# Study guide: an antibody Fv against a RelE/ParE family toxin

The target is a type II toxin-antitoxin system RelE/ParE family toxin from a Betaproteobacteria bacterium: MTRRVILRERAQNDLRSAFEWYESQRRGLGEAFLAAVGERLESIAAFPNANPVIWREMRRAIVSRFPYLVFYIPKAERIDVLAVLHHARNPADWPSR

The starting design is an antibody Fv with a heavy chain (H:) and a light chain (L:), each numbered straight along from its first residue: VH: QVQLVQSGAEVKKPGSSVKVSCKASGGTINLLVISWVRQAPGQGLEWMGWIIPIDGKTNYAQKFQGRVIITADESSNTAYMELNSLKSEDTAVYYCAKDWVYLFLDPSYPNSGALRIWGQGTMVTVSS VL: DIVLTQTPLSLPVSLGDQASISCRSSQSVAEYRGYYLLHWYLQKPGQSPKLLIYKADLRYSGVPDRFSGSGSGTDFTLKISRVEAEDLGVYFCSQATNSGIVTFGAGTKLELK

Folding the sequences together gives this model.
Amino acid sequence: MTRRVILRERAQNDLRSAFEWYESQRRGLGEAFLAAVGERLESIAAFPNANPVIWREMRRAIVSRFPYLVFYIPKAERIDVLAVLHHARNPADWPSR
Amino acid sequence: QVQLVQSGAEVKKPGSSVKVSCKASGGTINLLVISWVRQAPGQGLEWMGWIIPIDGKTNYAQKFQGRVIITADESSNTAYMELNSLKSEDTAVYYCAKDWVYLFLDPSYPNSGALRIWGQGTMVTVSS
Amino acid sequence: DIVLTQTPLSLPVSLGDQASISCRSSQSVAEYRGYYLLHWYLQKPGQSPKLLIYKADLRYSGVPDRFSGSGSGTDFTLKISRVEAEDLGVYFCSQATNSGIVTFGAGTKLELK
């Protein structure tokens, strides 16, 4: 019963921007980042309810070795990935500061 | 990590067909590019084709065009390779292997062709 | 169709030697964002191939740093700084075109003298 993973346009742009930034820091670092995101997406597809809910049905998963978070909603027949954001820039974590 | 487990060895007669399965576990095939590669005894590696299960796109090596059909079933998390009109020269170990789908990250760059994880292989013997 | 020519086809070594394997392409290997789509695999006896180096010079996860890849255009090299027993087997290069067509080199057998 493996659900299809769909990256929404915003999540695709997040990944592209992060990839380009990591590549500008060191050749190959963007590739490592995409690999780590891929591993997380595989884990999300296998265990969609393992990560904590942070708002309604939206869940948040940590990208291994990188300070990024994957935001997603598991639906009946698919998993929607809404955003991939740097931990320090999450607007939800900012309101008291 | 996704693992690829293939169906068991087969013995076939010339002129028949074989369908080898490749089941993903620990992840979903719709995030992958699944390639099929064969290796005749004592020989090198020969790429047959790939499928991108998320949209069903396939690409076949010219040598196998018209004889090979690669499919995927997302509900069973399994890819298949069917080779028709078998000949003795088709005796080989058949591997499935995967890479990441980059298509949803960059539509002009669907995959790198780097086969990161390989199945255990399926021996297909074609003999009279 | 792109042909990859590996040299040598057989490379006898002693443990601790440096080893170097060449992969030459009949045409310039496709590039994407400054990466050549050329990859290296090791197949140990009785095993499936395993990825070592991808996009010419990137080490795959878990691959020791004694393995390195280099090259550009049509000429690519895999180097092993100090050969260990677990490095013995057949090494293959591969390339992918922009349209996704994959070809393999014929292989280089790394074996003990």

Nothing here was made or tested in a laboratory: the structures and the binding outcomes alike are computed predictions.

1. Problem: The starting design is the first reference. Its H:I54, in CDR-H2, packs against target R4 and also makes a hydrogen bond to R4 through its own backbone. What does the mutation H:I54G do? Solution: The mutant is predicted to bind better, and it becomes the reference. G54 keeps the backbone hydrogen bond and gives up only the side-chain packing. Elsewhere, the side chain of H:N30 now bonds to the backbone of target V5, and H:F104 reaches target Q12 and L15. The isoleucine side chain was probably dispensable, since the contact that remains needs only backbone.

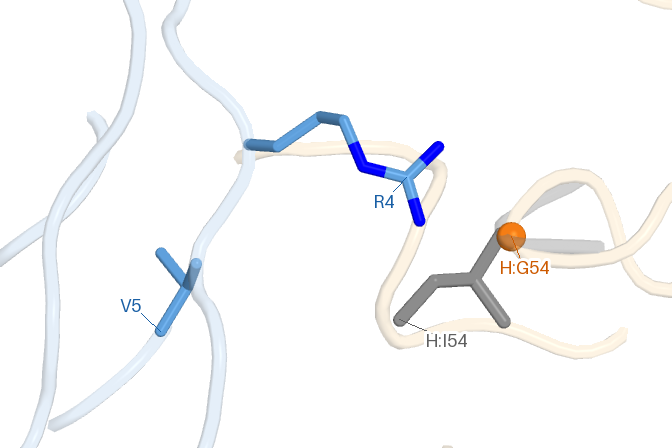
The mutation H:I54G near target R4 and V5, with the old side chain in gray, the new one in orange and the target's residues in blue. These views use one predicted model apiece and draw its polar contacts as dashes; some don't hold up in repeat predictions, and the text doesn't count them.

2. Problem: In CDR-L1, L:R33 forms a salt bridge with target E20 and lies along target F19. What follows from L:R33A? Solution: Predicted binding is far weaker, so the reference keeps R33. The model cannot place A33 with any confidence, so its contacts cannot be read. A likely reason is the lost positive charge, because alanine has nothing to offer an acidic partner.

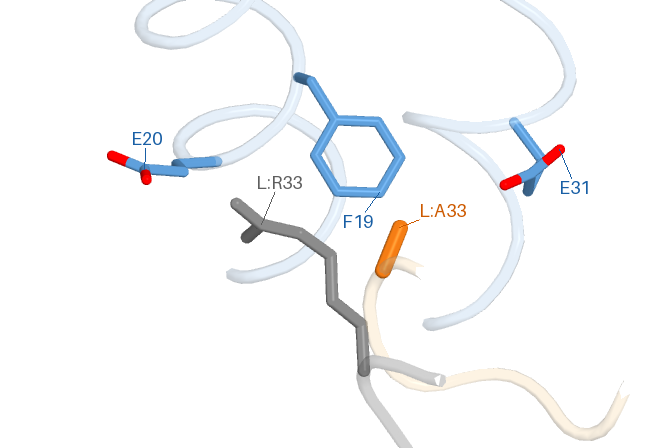
The mutation L:R33A near target F19, E20 and E31.

3. Problem: H:A114 sits late in CDR-H3 and has no steady contact with the target. Does it matter if it becomes leucine, H:A114L? Solution: It does: this version is predicted to bind better and is the new reference. L114 does not touch the target steadily either. Nearby, H:W100 gains a contact with target A35, while H:F104 loses one with target L34. Any benefit is presumably indirect, perhaps through the loop itself, but the contacts do not settle the matter.

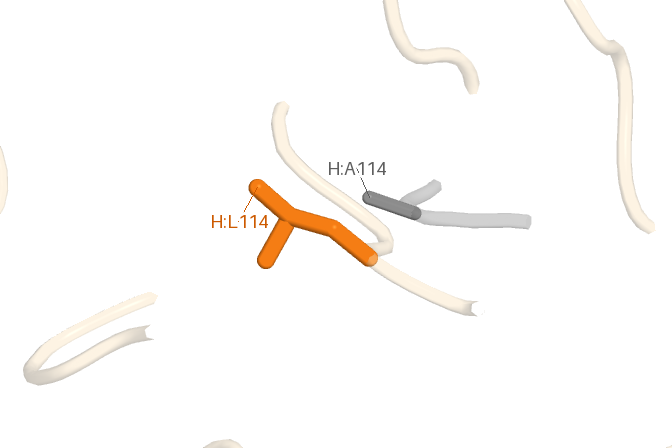
The mutation H:A114L, where no target residue is close enough to be drawn.

4. Problem: H:T28, in CDR-H1, rests against target V5. How does the larger, fully nonpolar side chain of H:T28I fare? Solution: It is predicted to bind worse, and T28 stays in the reference. This happens even though I28 touches more of the target: V5, L41, E42 and A45. Two contacts disappear elsewhere, H:W100 with target A35 and L:K55 with target E31. The extra bulk may cost more across the interface than it earns locally.

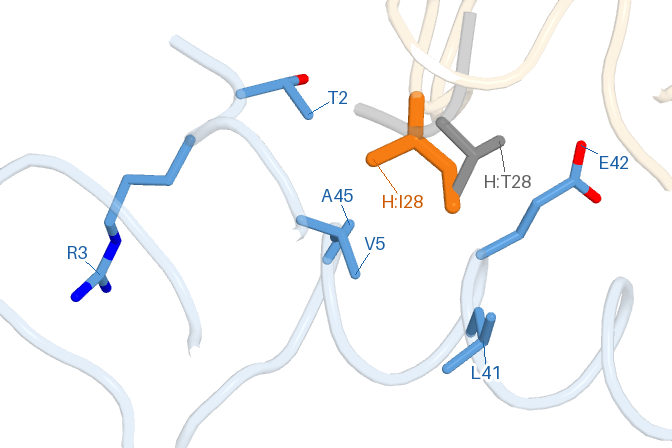
The mutation H:T28I near target T2, R3, V5, L41, E42 and A45.

5. Problem: Two mutations arrive together. H:L31Y changes a CDR-H1 leucine that packs against target L41, and H:Y102V changes a CDR-H3 tyrosine that packs against target L34. What is the joint effect? Solution: Predicted binding drops sharply, and the reference is unchanged. Neither new residue is placed confidently by the model. The pair swaps an aliphatic side chain for an aromatic one at 31 and does the reverse at 102, and this step alone cannot say which change does the harm.

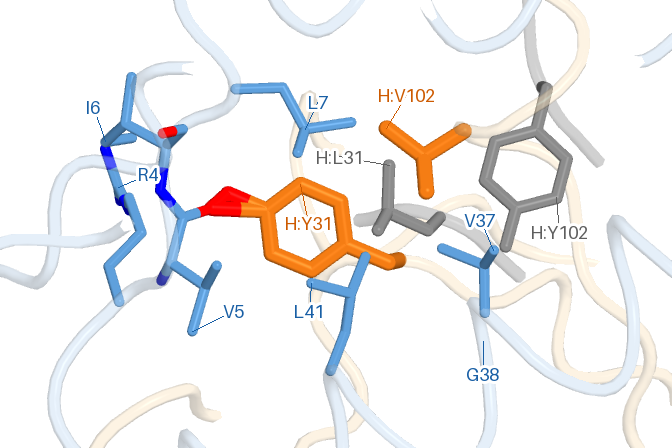
The mutations H:L31Y and H:Y102V near target R4, V5, I6, L7, V37, G38 and L41.

6. Problem: Now position 31 changes alone, from the leucine that touches target L41 to tryptophan, H:L31W. Does a large aromatic ring suit this spot? Solution: The mutant is predicted to bind far worse, so L31 remains in the reference. W31 does find partners, packing against target V5 and L7 and bonding to the backbone of V5. However, H:T28 and H:N30 both lose their own contacts with V5. The ring is probably too big here and displaces its neighbors.

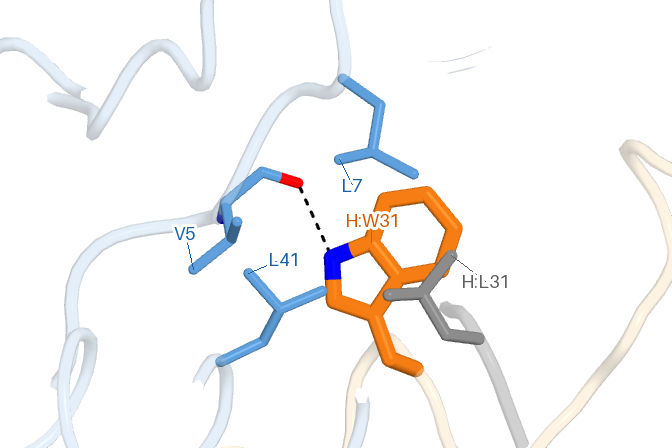
The mutation H:L31W near target V5, L7 and L41.

7. Problem: H:F104, in CDR-H3, lies against target L7, Q12 and L15, and its backbone bonds to target R16. What does one added hydroxyl do in H:F104Y? Solution: Predicted binding is weaker, and F104 is kept. Y104 still touches L7 and L15, but the contact with Q12 and the backbone bond to R16 are gone. A polar hydroxyl is likely a poor fit in a largely greasy setting.

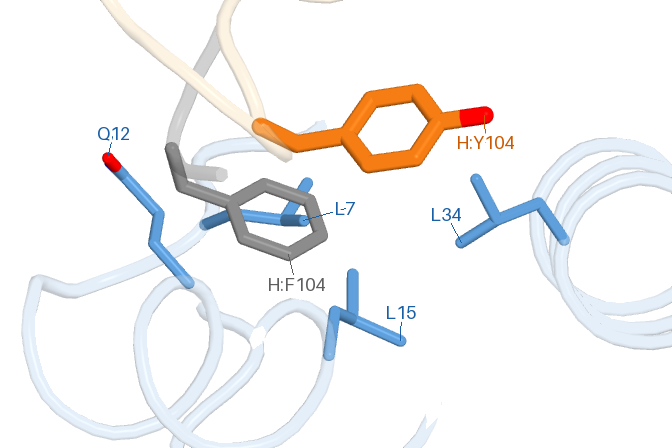
The mutation H:F104Y near target L7, Q12, L15 and L34, with the old binder laid onto the new pose.

8. Problem: H:N30, in CDR-H1, packs against target R4, and its side chain bonds to the backbone of target V5. Could the negative charge of H:N30D do more beside an arginine? Solution: The change is predicted to bind worse, and the reference still carries N30. D30 does form a salt bridge with R4, but the bond to V5 is lost, as is the contact between H:W100 and target A35. The new charge pairing apparently does not repay those losses.

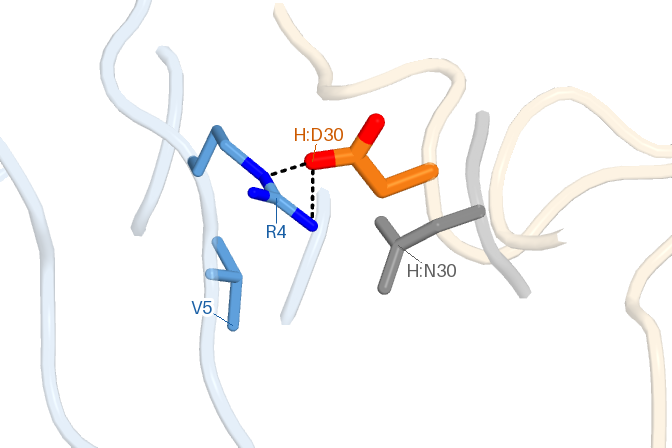
The mutation H:N30D near target R4 and V5.

9. Problem: H:W100Q replaces a CDR-H3 tryptophan that covers target A35, G38, E39 and E42. With it comes L:G34Q, at a CDR-L1 glycine that makes only slight contact with target R27. What happens? Solution: The double mutant has weaker predicted binding, and the reference stands. Q100 bonds to the backbone of A35 and still packs against G38, but it leaves E39 and E42. Q34 touches R27 as lightly as glycine did, and H:L105 loses target L34. The smaller surface of Q100 is a plausible cause, though the two mutations are not separated.

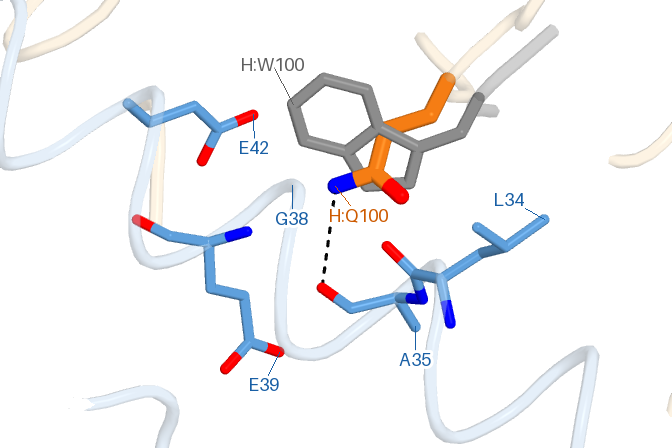
The mutation H:W100Q near target L34, A35, G38, E39 and E42.

10. Problem: L:K55, in CDR-L2, packs against target E31 and forms a salt bridge with it. Is the short, uncharged side chain of L:K55T enough? Solution: No; predicted binding is far weaker, and K55 stays. The model gives no trustworthy position for T55. Threonine cannot supply the positive charge that E31 was paired with, which probably accounts for much of the loss.

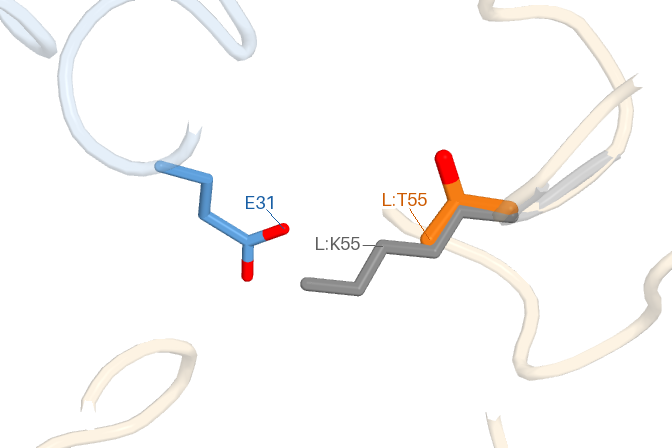
The mutation L:K55T near target E31, with the variant laid onto the earlier design's pose.

11. Problem: Position 28 is tried again, with H:T28V replacing the threonine that packs against target V5. It is joined by H:R116Q, at a CDR-H3 arginine that only grazes target A35. How does the pair do? Solution: It is predicted to bind worse, leaving the reference as it was. V28 keeps V5 and adds target A45, Q116 has no steady contact, and H:W100 again loses A35. As with isoleucine, more nonpolar contact at 28 brings no predicted gain, but the share owed to R116Q is unknown.

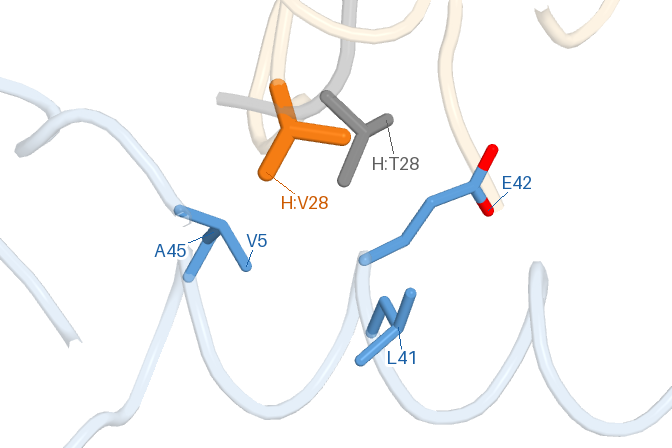
The mutation H:T28V near target V5, L41, E42 and A45.

12. Problem: H:G27, at the start of CDR-H1, makes slight contact with target T2 and A45. What does an acidic side chain bring in H:G27E? Solution: A large predicted loss of binding, so G27 is retained. E27 lies against target E42, another acid. Repulsion between the two negative charges is the likely reason.

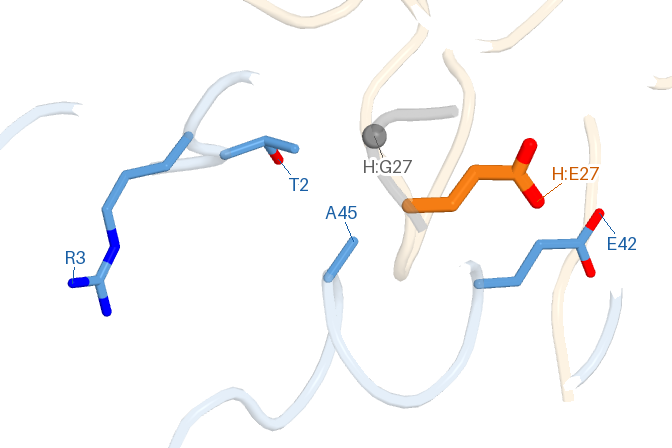
The mutation H:G27E near target T2, R3, E42 and A45.

13. Problem: H:W100 still covers target A35, G38, E39 and E42. Since two of those are acidic, might the positive charge of H:W100R serve better? Solution: The mutant is predicted to bind far worse, and the reference keeps its tryptophan. R100 touches A35 and G38 but neither glutamate. H:T28 also shifts from target V5 to T2, and H:N30 loses its bond to V5. Broad aromatic surface seems to count for more here than charge.

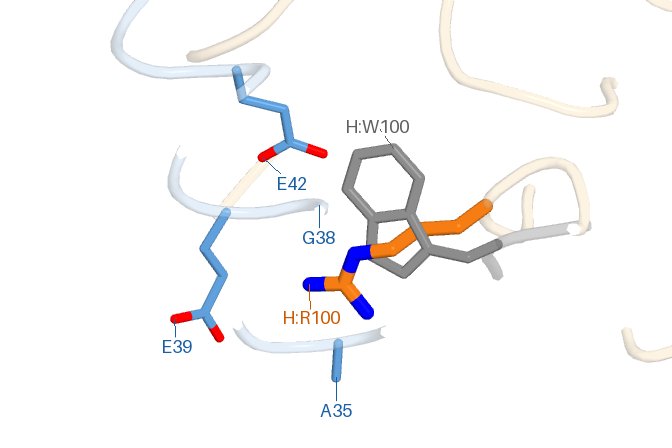
The mutation H:W100R near target A35, G38, E39 and E42.

14. Problem: Two mutations come together again. H:Y102F changes the CDR-H3 tyrosine that packs against target L34. L:Y35S changes a CDR-L1 tyrosine that packs against target R27 and forms hydrogen bonds with target E23 and the backbone of G28. Is the pair an improvement? Solution: Yes, it is predicted to bind better and becomes the reference. F102 touches target L7 as well as L34, while S35 keeps only a hydrogen bond to R27. H:V2 loses target E42, and H:N30 loses its bond to V5. Dropping a hydroxyl beside two leucines is a reasonable explanation, but the gain belongs to the pair.

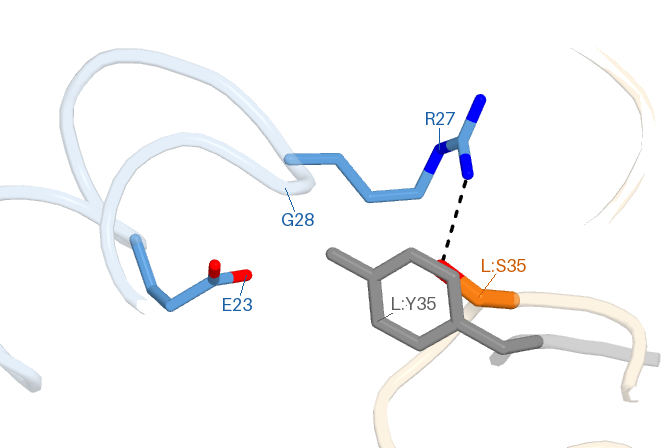
The mutation L:Y35S near target E23, R27 and G28.

15. Problem: H:F104Y returns, now in the reference with F102 and S35. F104 again touches target L7, Q12 and L15, with its backbone bonded to target R16. Does the new setting change the answer? Solution: It makes the predicted result worse than before, with a large loss this time, and F104 stays. Y104 has no steady contact with the target at all. H:V2, H:N30 and H:L31 pick up contacts, but these do not compensate. The added polarity again looks unwelcome.

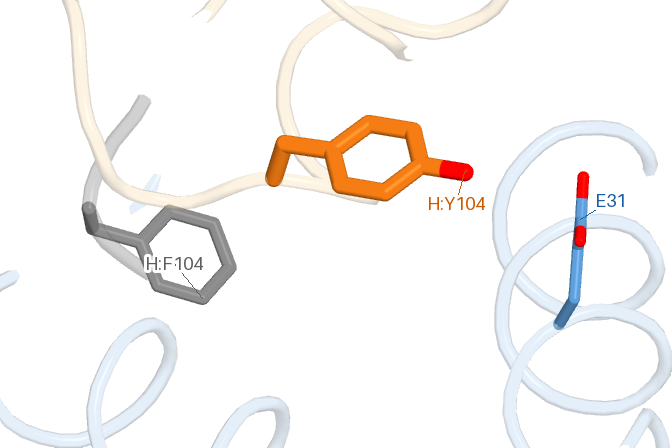
The mutation H:F104Y near target E31, with the old binder laid onto the new pose.

16. Problem: H:F102Y restores the tyrosine at a position now touching target L7 and L34. It is combined with H:F104Y, at the phenylalanine that contacts target L7, Q12 and L15 and bonds to R16 through its backbone. Can two tyrosines work together? Solution: Predicted binding is far weaker, and the reference is not replaced. Y102 gains a hydrogen bond to target E31 but leaves both leucines, and Y104 keeps only Q12. Two added hydroxyls probably suit this nonpolar patch badly, though F102Y is not tested by itself.

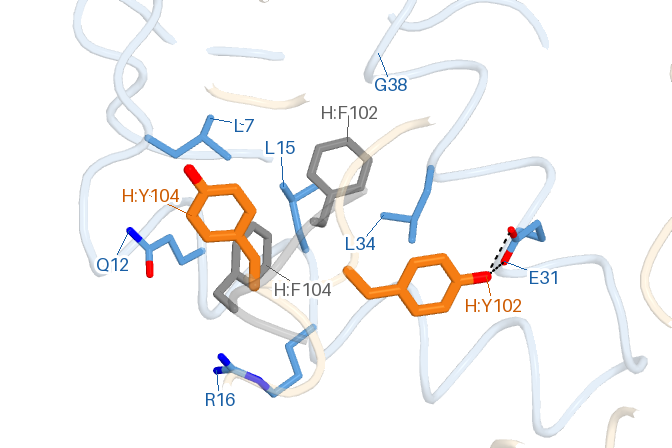
The mutations H:F102Y and H:F104Y near target L7, Q12, L15, R16, E31, L34 and G38.

The best design overall is the reference set at step 14, which carries H:I54G, H:A114L, H:Y102F and L:Y35S and is predicted to bind far better than the start: VH: QVQLVQSGAEVKKPGSSVKVSCKASGGTINLLVISWVRQAPGQGLEWMGWIIPGDGKTNYAQKFQGRVIITADESSNTAYMELNSLKSEDTAVYYCAKDWVFLFLDPSYPNSGLLRIWGQGTMVTVSS VL: DIVLTQTPLSLPVSLGDQASISCRSSQSVAEYRGSYLLHWYLQKPGQSPKLLIYKADLRYSGVPDRFSGSGSGTDFTLKISRVEAEDLGVYFCSQATNSGIVTFGAGTKLELK

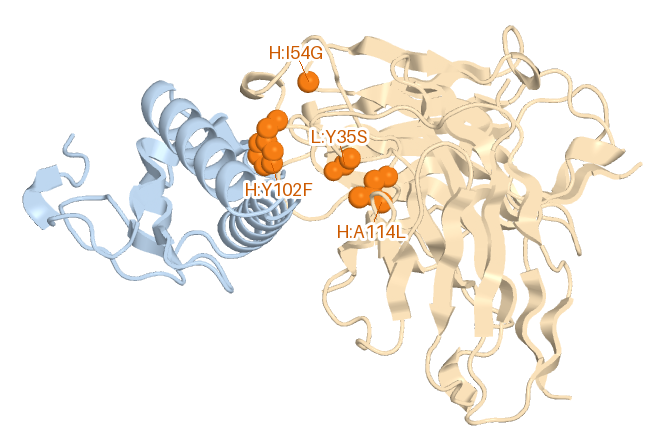
The whole final complex, with the target in pale blue, the binder in pale orange and the side chains that differ from the start as orange spheres.

What this target wants from a binder

The predictions favor a nonpolar, aromatic CDR-H3 set among well-placed positive charges. Phenylalanine at H:104 is the clearest case, since tyrosine is predicted to do worse every time it is tried, meeting target L7, Q12 and L15 less fully. H:100 favors tryptophan over arginine, and probably over glutamine. Phenylalanine at H:102, against L7 and L34, is promising, but it was only ever changed along with another residue.

On the light chain, the predictions favor basic side chains: R33 beside target F19 and E20, and K55 paired with E31. H:K98 pairs with E42 in the final model too, though it was never varied.

CDR-H1 favors restraint: leucine rather than tryptophan at 31, threonine rather than isoleucine at 28, asparagine rather than aspartate at 30, and glycine rather than glutamate at 27. In CDR-H2, glycine at 54 is enough, because its backbone can do the bonding. Leucine at H:114 is favored for reasons the contacts do not show.

What to avoid, then, is acid near E42, added hydroxyls in the patch around L7 and L15, extra bulk in CDR-H1, and the loss of the light chain's positive charges.